The target was a homing endonuclease LAGLIDADG domain-containing protein from a Cloacimonadota bacterium.

Target sequence: MQLTIPLPASSQVLFGFIIDSMEGTAIHSQGADKNQLILTLHPSTLPELQTFCAAWNGYYINQPQLQLNLEAIMNTTNISYELHSPGEICNV

Starting nanobody binder, numbered sequentially along the chain: EVQLVESGGGLVQAGESLRLSCAASGSTESIYYMGWYRQPPGKQREGVAAINDDDITEYAESVKGRFAISKANAKNTVYLQMNSLRPEDTAVYYCKVSVGGSSYWGQGTQVTVSS

The two are predicted to dock like this:
């Protein structure tokens, strides 16, 4: 599956660097513009991505513009996947 | 398709320096992300440094101030300058390049730092 991650170019390097350190979770690539990153992943690694998104959002607790909503991202890519429990979405 | 050729590894004494090079060839237009990763003996692969096409860099905390990533766009080459080497820097170092929705990894180069 592919997810389009809305991130400014300045944050994409840190995001990609951490993703590449999580061997086998996802592959990142250039989006349609500089404010997008594409993640290519198998659905079985979505729980790891949820955990990462929670940590990322906690790191940026004072910068909500850099926080990620994984449920909204998956809806934008028209992918059906039931996230683990209703209360475990990335920082809303 | 992209091919990566890593060079510059070897055996050095603690406190010495090495410079790694990774040359990309093939379909290298639109390289947007280049990085160095390492796998210490018996451990998982870990990130070392990364650079994008806007020269924005990231480093592992353990190498900040000692290692510097750079690139030569005309040569499609990324470098890792490794100064003040320590025995814990001993690992196989891998180059990675992201191009056109794909990622490519080098075969790795061994760096060994003796005390």
């Amino acid at each position: 599956m592919q997810l389009t991650i809305p991130l400014p170019a300045s944050s994409q390097v840190l995001f990609g660097f951490i993703i590449d350190s999580m061997e086998g979770t996802a592959i990142h690539s250039q989006g349609a513009d500089k404010n997008q990153l594409i993640l290519t992943l198998h659905p079985s690694t979505l729980p790891e991505l949820q955990t990462f998104c929670a940590a990322w959002n906690g790191y940026y607790i004072n910068q909500p513009q850099l926080q990620l909503n994984l449920e909204a991202i998956m809806n934008t890519t028209n992918i059906s996947y039931e996230l683990h429990s209703p209360g475990e979405i990335c920082n809303v | 398709e992209v091919q990566l050729v890593e060079s510059g590894g070897g055996l050095v004494q603690a406190g010495e320096s090495l410079r790694l090079s990774c040359a990309a060839s093939g379909s290298t237009e639109s390289i947007y992300y280049m990085g160095w990763y390492r796998q210490p003996p018996g451990k998982q692969r870990e990130g070392v440094a990364a650079i994008n096409d806007d020269d924005i860099t990231e480093y592992a905390e353990s190498v900040k101030g000692r290692f510097a990533i750079s690139k030569a766009n005309a040569k499609n080459t990324v470098y890792l300058q490794m100064n003040s080497l320590r025995p814990e820097d001993t690992a196989v170092y891998y180059c990675k390049v992201s191009v056109g929705g794909s990622s490519y990894w080098g075969q790795g180069t061994q760096v060994t730092v003796s005390s």

All structures and binding effects described here were predicted by computation, and none was measured.

The binder substitutions I56→Y and E58→V, both in CDR2, together improved predicted binding. Y56 kept the isoleucine's contacts with target S10 and V13 and extended to A9, whose backbone gained a hydrogen bond from binder N52. V58 lay against target V13, L14 and F17, as the glutamate had, but probably suited this hydrophobic helical face better than a charged residue. Neither substitution was tested alone, and the double mutant became the baseline.

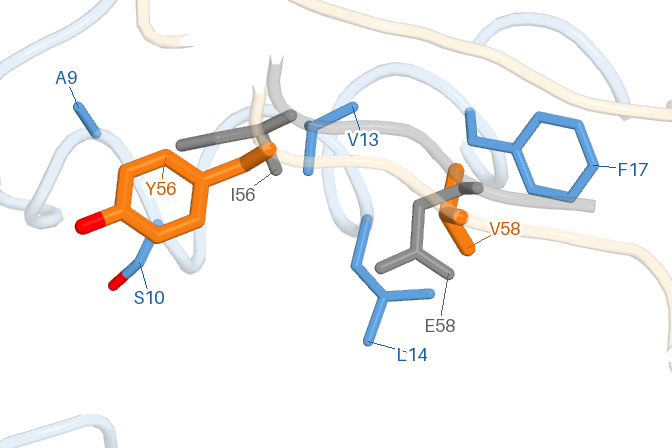
Binder I56→Y and E58→V beside target A9, S10, V13, L14 and F17, with old side chains gray, new ones orange and target residues blue. In every panel, a dashed line is a polar contact in that particular model; the text goes by what most predictions agree on, which may be fewer bonds.

The next mutant carried D54→R in CDR2 and S98→V in CDR3, and was predicted to be a roughly equivalent binder. R54 exchanged a salt bridge to target K34 for a hydrogen bond to its backbone. V98 rested on target H28 and S29, where serine had only grazed H28, but binder K96 lost its hydrogen bond to H28. Gains and losses may have balanced, and the baseline stood.

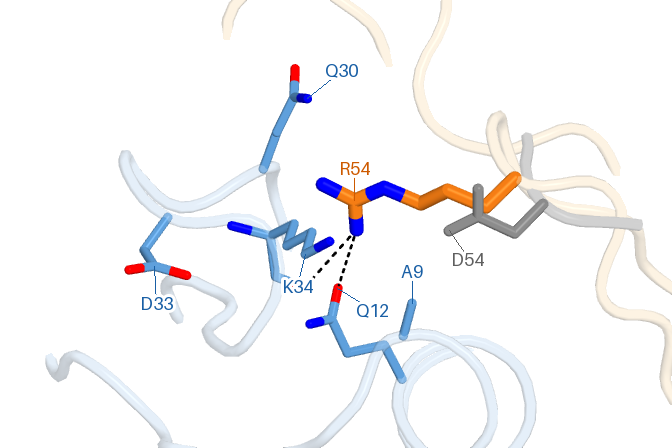
Binder D54→R near target A9, Q12, Q30, D33 and K34.

The binder bearing V58→A and G101→T was predicted to hold the target about as well as the baseline. Alanine still reached target V13, L14 and F17, suggesting that a small nonpolar group sufficed. In CDR3, T101 only brushed target S29, as glycine had. Neither substitution was kept.

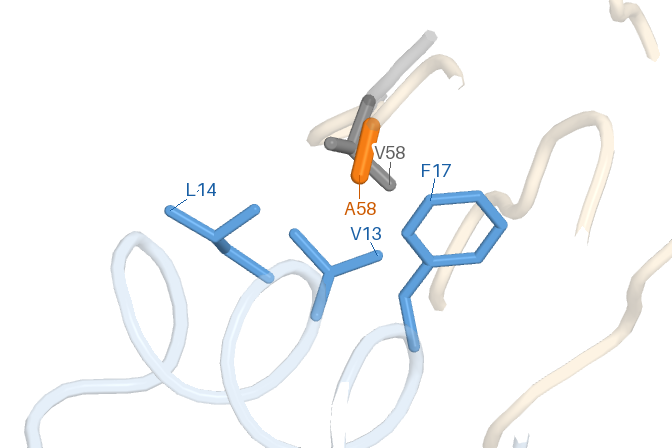
Binder V58→A facing target V13, L14 and F17.

When Y56→L and K96→H were introduced, the outcome was a decline in predicted binding. L56 touched target S10 but lost A9 and V13, and the bond from binder N52 to A9 disappeared. In CDR3, H96 offered a hydrogen bond to target D20 in place of lysine's salt bridge and its bond to H28, consistent with histidine being shorter and mostly uncharged. Either substitution could have been responsible, and both were dropped.

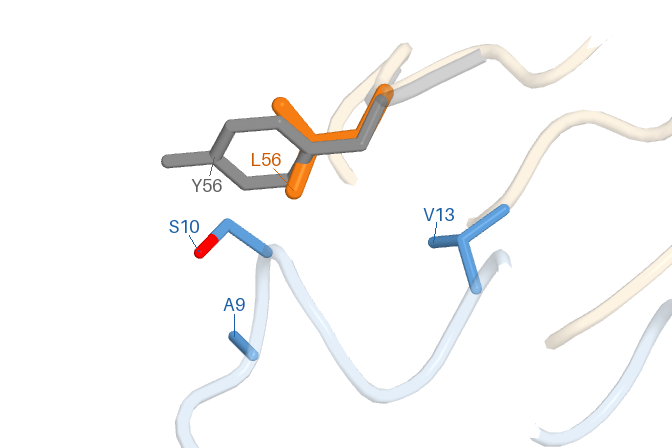
Binder Y56→L near target A9, S10 and V13, with the old binder laid onto the new pose.

Modelled engagement of the target by the S30→H mutant persisted essentially unchanged. This CDR1 position lay at the rim of the interface, where both serine and histidine made only glancing contact with target Q30. The baseline was retained.

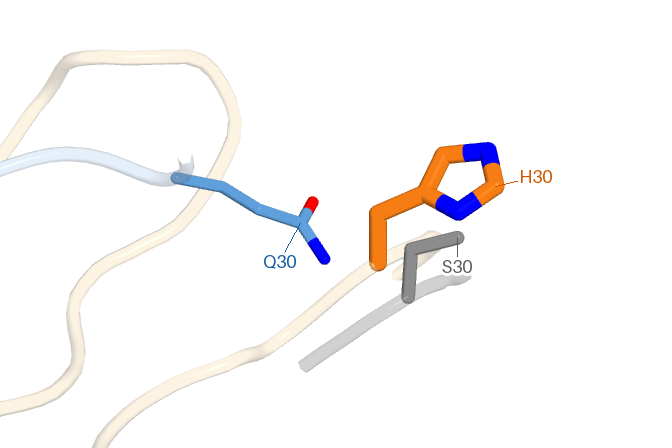
Binder S30→H next to target Q30.

D54→N was judged neutral for predicted binding and was not adopted. The uncharged amide preserved contact with target A9 but gave up the salt bridge to K34, which suggested that this charge pair contributed little.

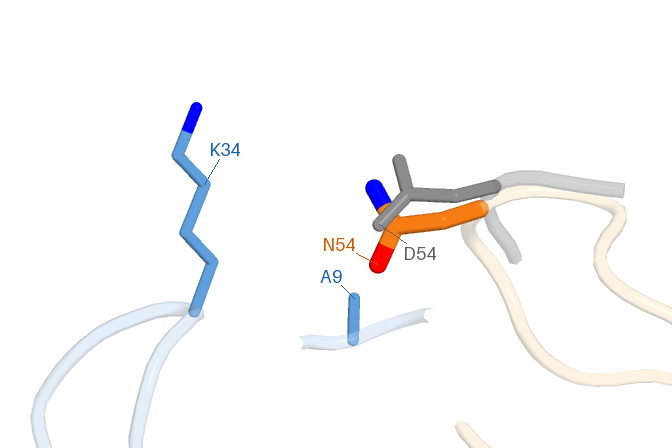
Binder D54→N with target A9 and K34.

K96→R and S103→N, both in CDR3, had no appreciable effect on computed binding. Arginine reproduced lysine's salt bridge to target D20 and hydrogen bond to H28, so either long, positive side chain appeared to serve. N103 remained as marginal to target I27 and H28 as serine had been. The baseline did not change.

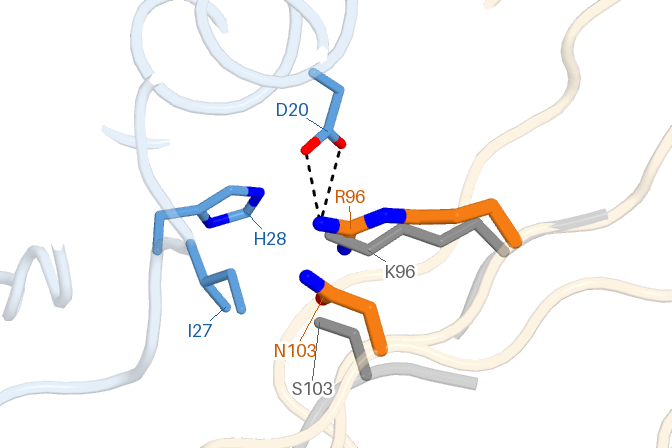
Binder K96→R and S103→N near target D20, I27 and H28.

For the G101→Y mutant, the prediction was a comparable binder. Tyrosine settled against S29 and I38 on the target's strands, whereas glycine had scarcely reached S29. The contacts did not explain why the added packing brought no benefit, and the substitution was set aside.

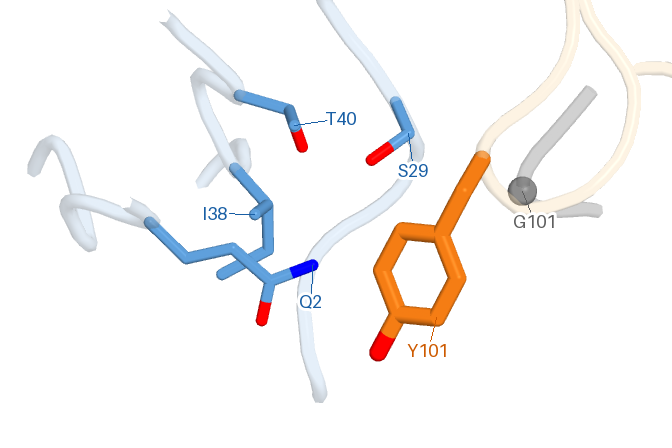
Binder G101→Y among target Q2, S29, I38 and T40.

The binder bearing N52→L was predicted to bind far worse than the baseline and was rejected. In CDR2, N52 had formed a hydrogen bond with the backbone of target A9 while resting against V13. The mutant could not be placed reliably on the target. Leucine's inability to make that bond, or its greater bulk, was a plausible cause.

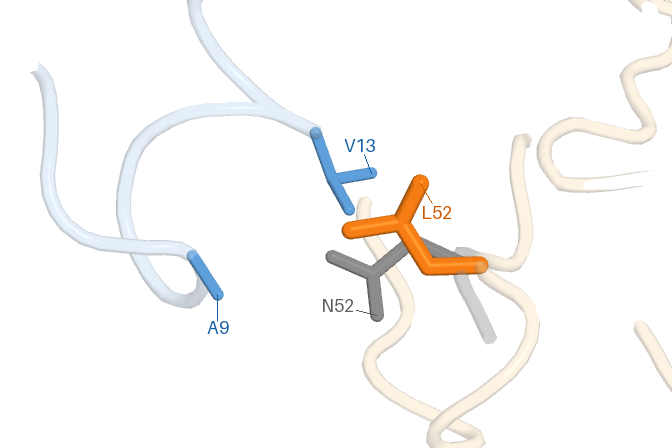
Binder N52→L beside target A9 and V13.

With Y33→F and Y56→S, the outcome was no clear change in predicted binding. In CDR1, F33 kept the ring contacts with target V13, G16 and H28 but, lacking a hydroxyl, lost the hydrogen bond to the F17 backbone. S56 touched only target V13, giving up A9 and S10. Both that hydroxyl and the ring at position 56 seemed dispensable in this combination, which was not carried forward.

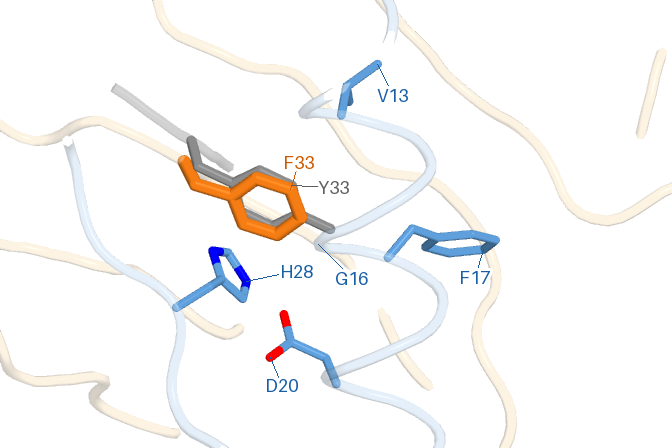
Binder Y33→F with target V13, G16, F17, D20 and H28.

Predicted engagement by the mutant carrying Y33→R and S103→N waned, and no dependable model of the complex emerged. Because S103→N had been tolerated alongside K96→R, the substitution at position 33 was the likelier cause. A flexible, charged chain was probably a poor replacement for a ring lying over target V13, G16 and H28. The baseline stood.

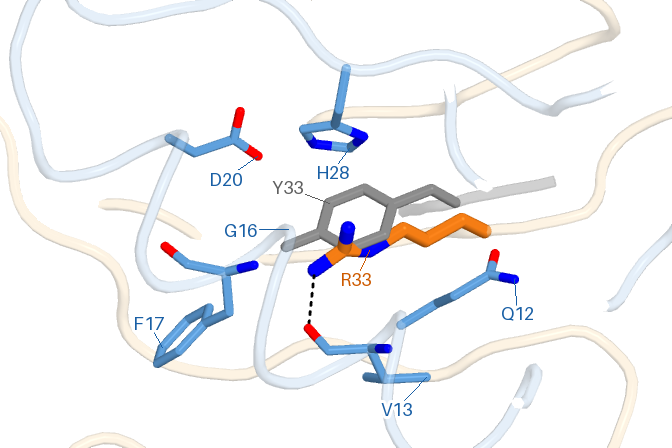
Binder Y33→R near target Q12, V13, G16, F17, D20 and H28.

The pair Y59→F and G101→R was judged neutral for computed binding. At the end of CDR2, either ring at position 59 only skimmed target F17. R101 gained a hydrogen bond to target Q2 and fuller contact with S29, but these did not yield an overall gain, and the pair was not kept.

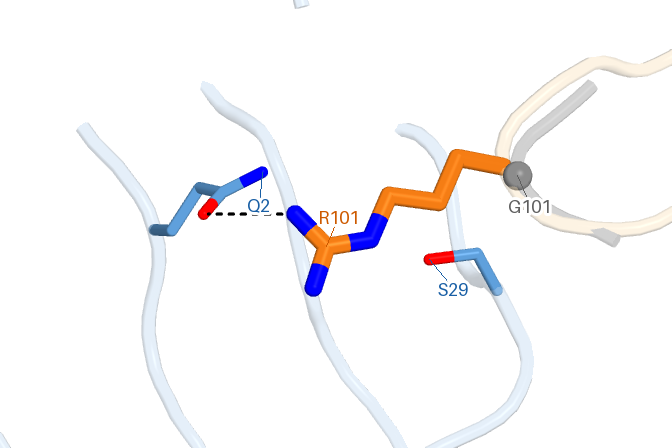
Binder G101→R with target Q2 and S29.

Y59→G left predicted binding about the same, and the baseline with it. Contact with target F17 was negligible before and after, and removing the entire side chain without evident cost suggested that it did little at the interface.

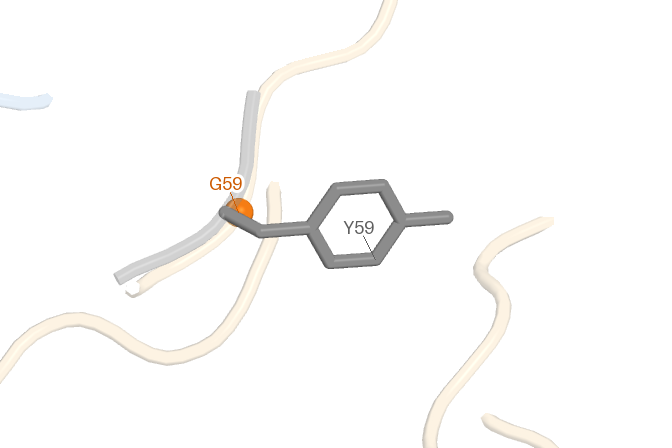
Binder Y59→G, with no target residue close enough to be drawn.

The next mutant, Y59→S, was scored as an equivalent binder in the prediction and was not adopted. Serine also stayed at the fringe of target F17. Position 59 had thus accepted an aromatic side chain, a small polar one and none at all.

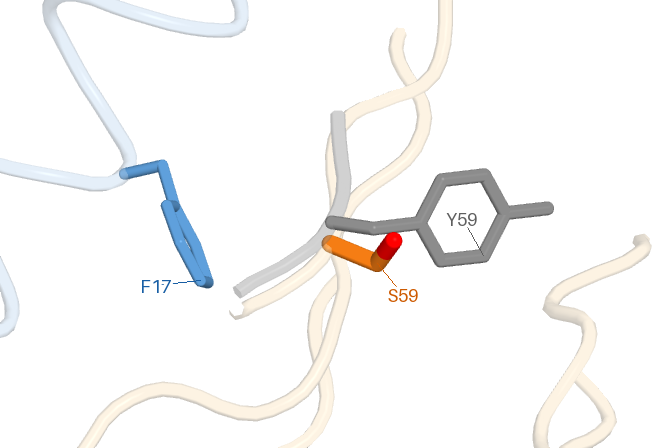
Binder Y59→S near target F17.

The binder bearing Y33→W and G101→R was predicted to hold the target better than the baseline, and replaced it. W33 retained the contacts with target V13, G16 and H28, and exchanged the hydrogen bond to the F17 backbone for packing against that residue. R101 again bonded to target Q2 and leaned on S29. Since G101→R had been neutral alongside Y59→F, the broader tryptophan ring was the more probable source of the gain, although it was never tested alone and the two may have cooperated.

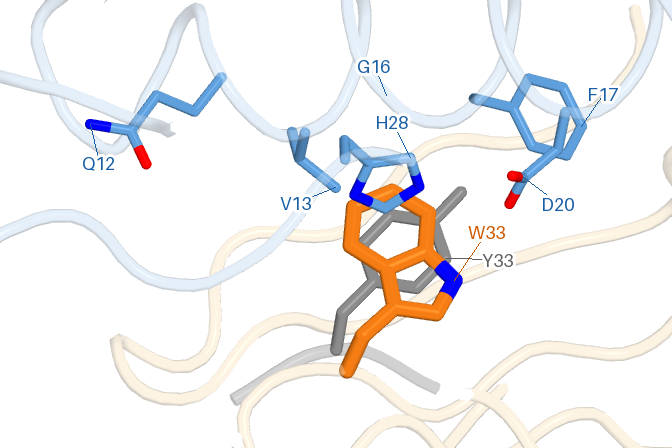
Binder Y33→W among target Q12, V13, G16, F17, D20 and H28.

When Y56→T and G100→M were made, predicted binding declined steeply, and the mutant was discarded. Y56 had covered target A9, S10 and V13, while G100 in CDR3 had lain just off target S29 and Q30. No trustworthy bound structure was obtained. Serine had been tolerated at position 56 in an earlier background, so loss of the ring was not a sufficient explanation. The branched threonine may have fitted poorly, or the CDR3 loop may have needed glycine's flexibility.

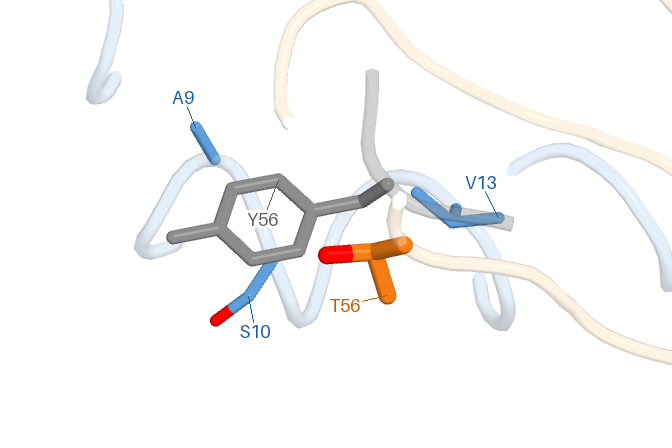
Binder Y56→T beside target A9, S10 and V13.

Modelled engagement by the mutant carrying Y32→H and D53→L fell sharply, and its position on the target was uncertain. In CDR1, Y32 had lain along target H28, S29 and Q30 with a hydrogen bond to H28, and in CDR2, D53 had bonded to target Q30. A smaller ring and a nonpolar leucine could each have loosened the hold on this strand. Their effects could not be separated, and neither was kept.

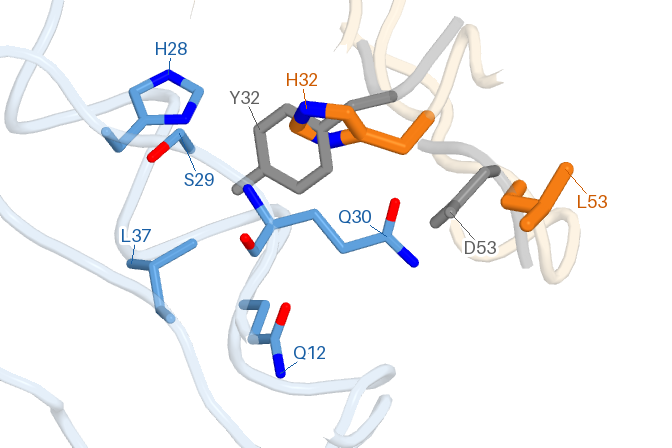
Binder Y32→H and D53→L with target Q12, H28, S29, Q30 and L37.

S98→I was judged a gain for predicted binding and entered the baseline. Serine had made no persistent contact, whereas isoleucine packed against target H28 and S29. Binder Y32 left target H28 and formed a hydrogen bond with Q12, and the backbone of binder G100 gained one to target Q30. Filling unused space beside the strand probably helped. Valine had reached the same residues without a gain, but it was smaller, was paired with D54→R and was tested before W33 and R101 were present.

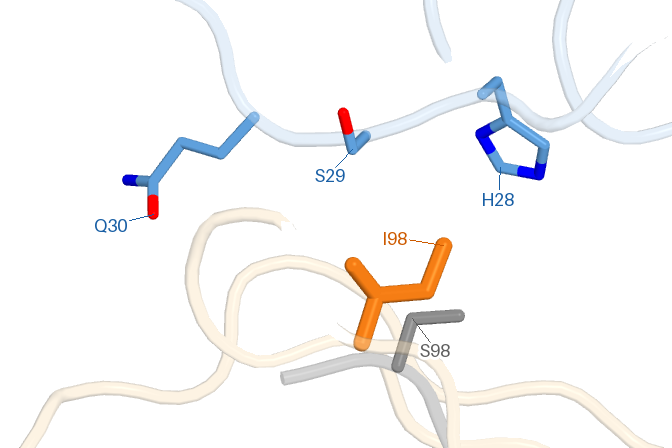
Binder S98→I alongside target H28, S29 and Q30.

D54→E improved predicted binding and was carried forward. The longer glutamate stayed against target A9 but lost both the packing and the salt bridge with K34. This agreed with the earlier indications that the salt bridge was dispensable, although the contacts did not account for the improvement.

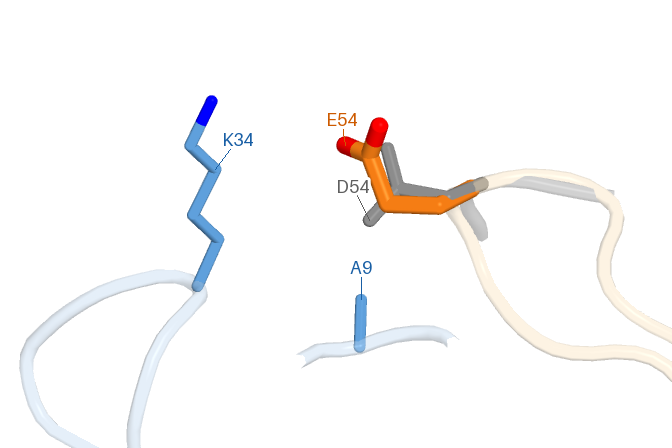
Binder D54→E near target A9 and K34.

That mutant was the best design overall. It combined Y33→W, D54→E, I56→Y, E58→V, S98→I and G101→R, and was predicted to bind far better than the starting nanobody, with a confidently modelled interface.

Final sequence: EVQLVESGGGLVQAGESLRLSCAASGSTESIYWMGWYRQPPGKQREGVAAINDEDYTVYAESVKGRFAISKANAKNTVYLQMNSLRPEDTAVYYCKVIVGRSSYWGQGTQVTVSS

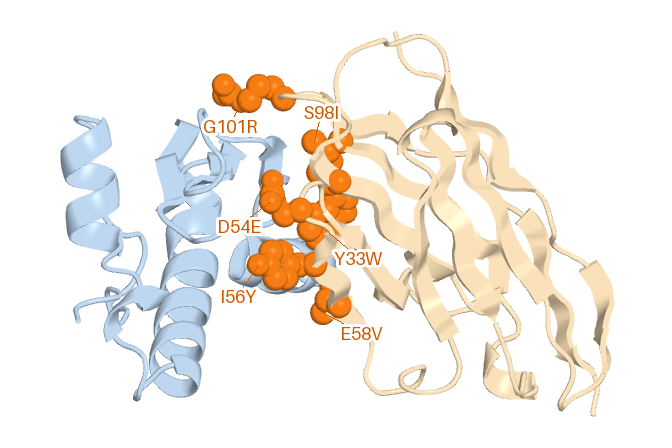
The whole final complex, with the target pale blue, the binder pale orange and side chains that differ from the start as orange spheres.

Taken together, the predictions favored a binder that covered both the target's helical face, from A9 to D20, and the neighboring strand, from H28 to Q30. An aromatic ring at binder position 33 spanned the two, with tryptophan in the best design. Along the helix, the preferred set was a small nonpolar residue at 58 against target V13, L14 and F17, tyrosine at 56 over target A9, S10 and V13, and asparagine at 52 bonded to the A9 backbone. Glutamate was preferred at 54 for reasons that remained unclear. Target D20 was met by binder framework residue Y37 and a long, positive side chain at 96. Along the strand, the predictions favored isoleucine at binder position 98, accompanied by Y32, D53 and G100. Binder R101 reached target Q2 and I38, although its position, like 30, 59 and 103, tolerated substitution.

The clearest substitution to avoid was leucine at binder position 52. The predictions also disfavored arginine at 33, histidine at 96 or 32, leucine at 53, leucine or threonine at 56, and methionine at 100, but each was seen only in a double mutant and could not be blamed individually.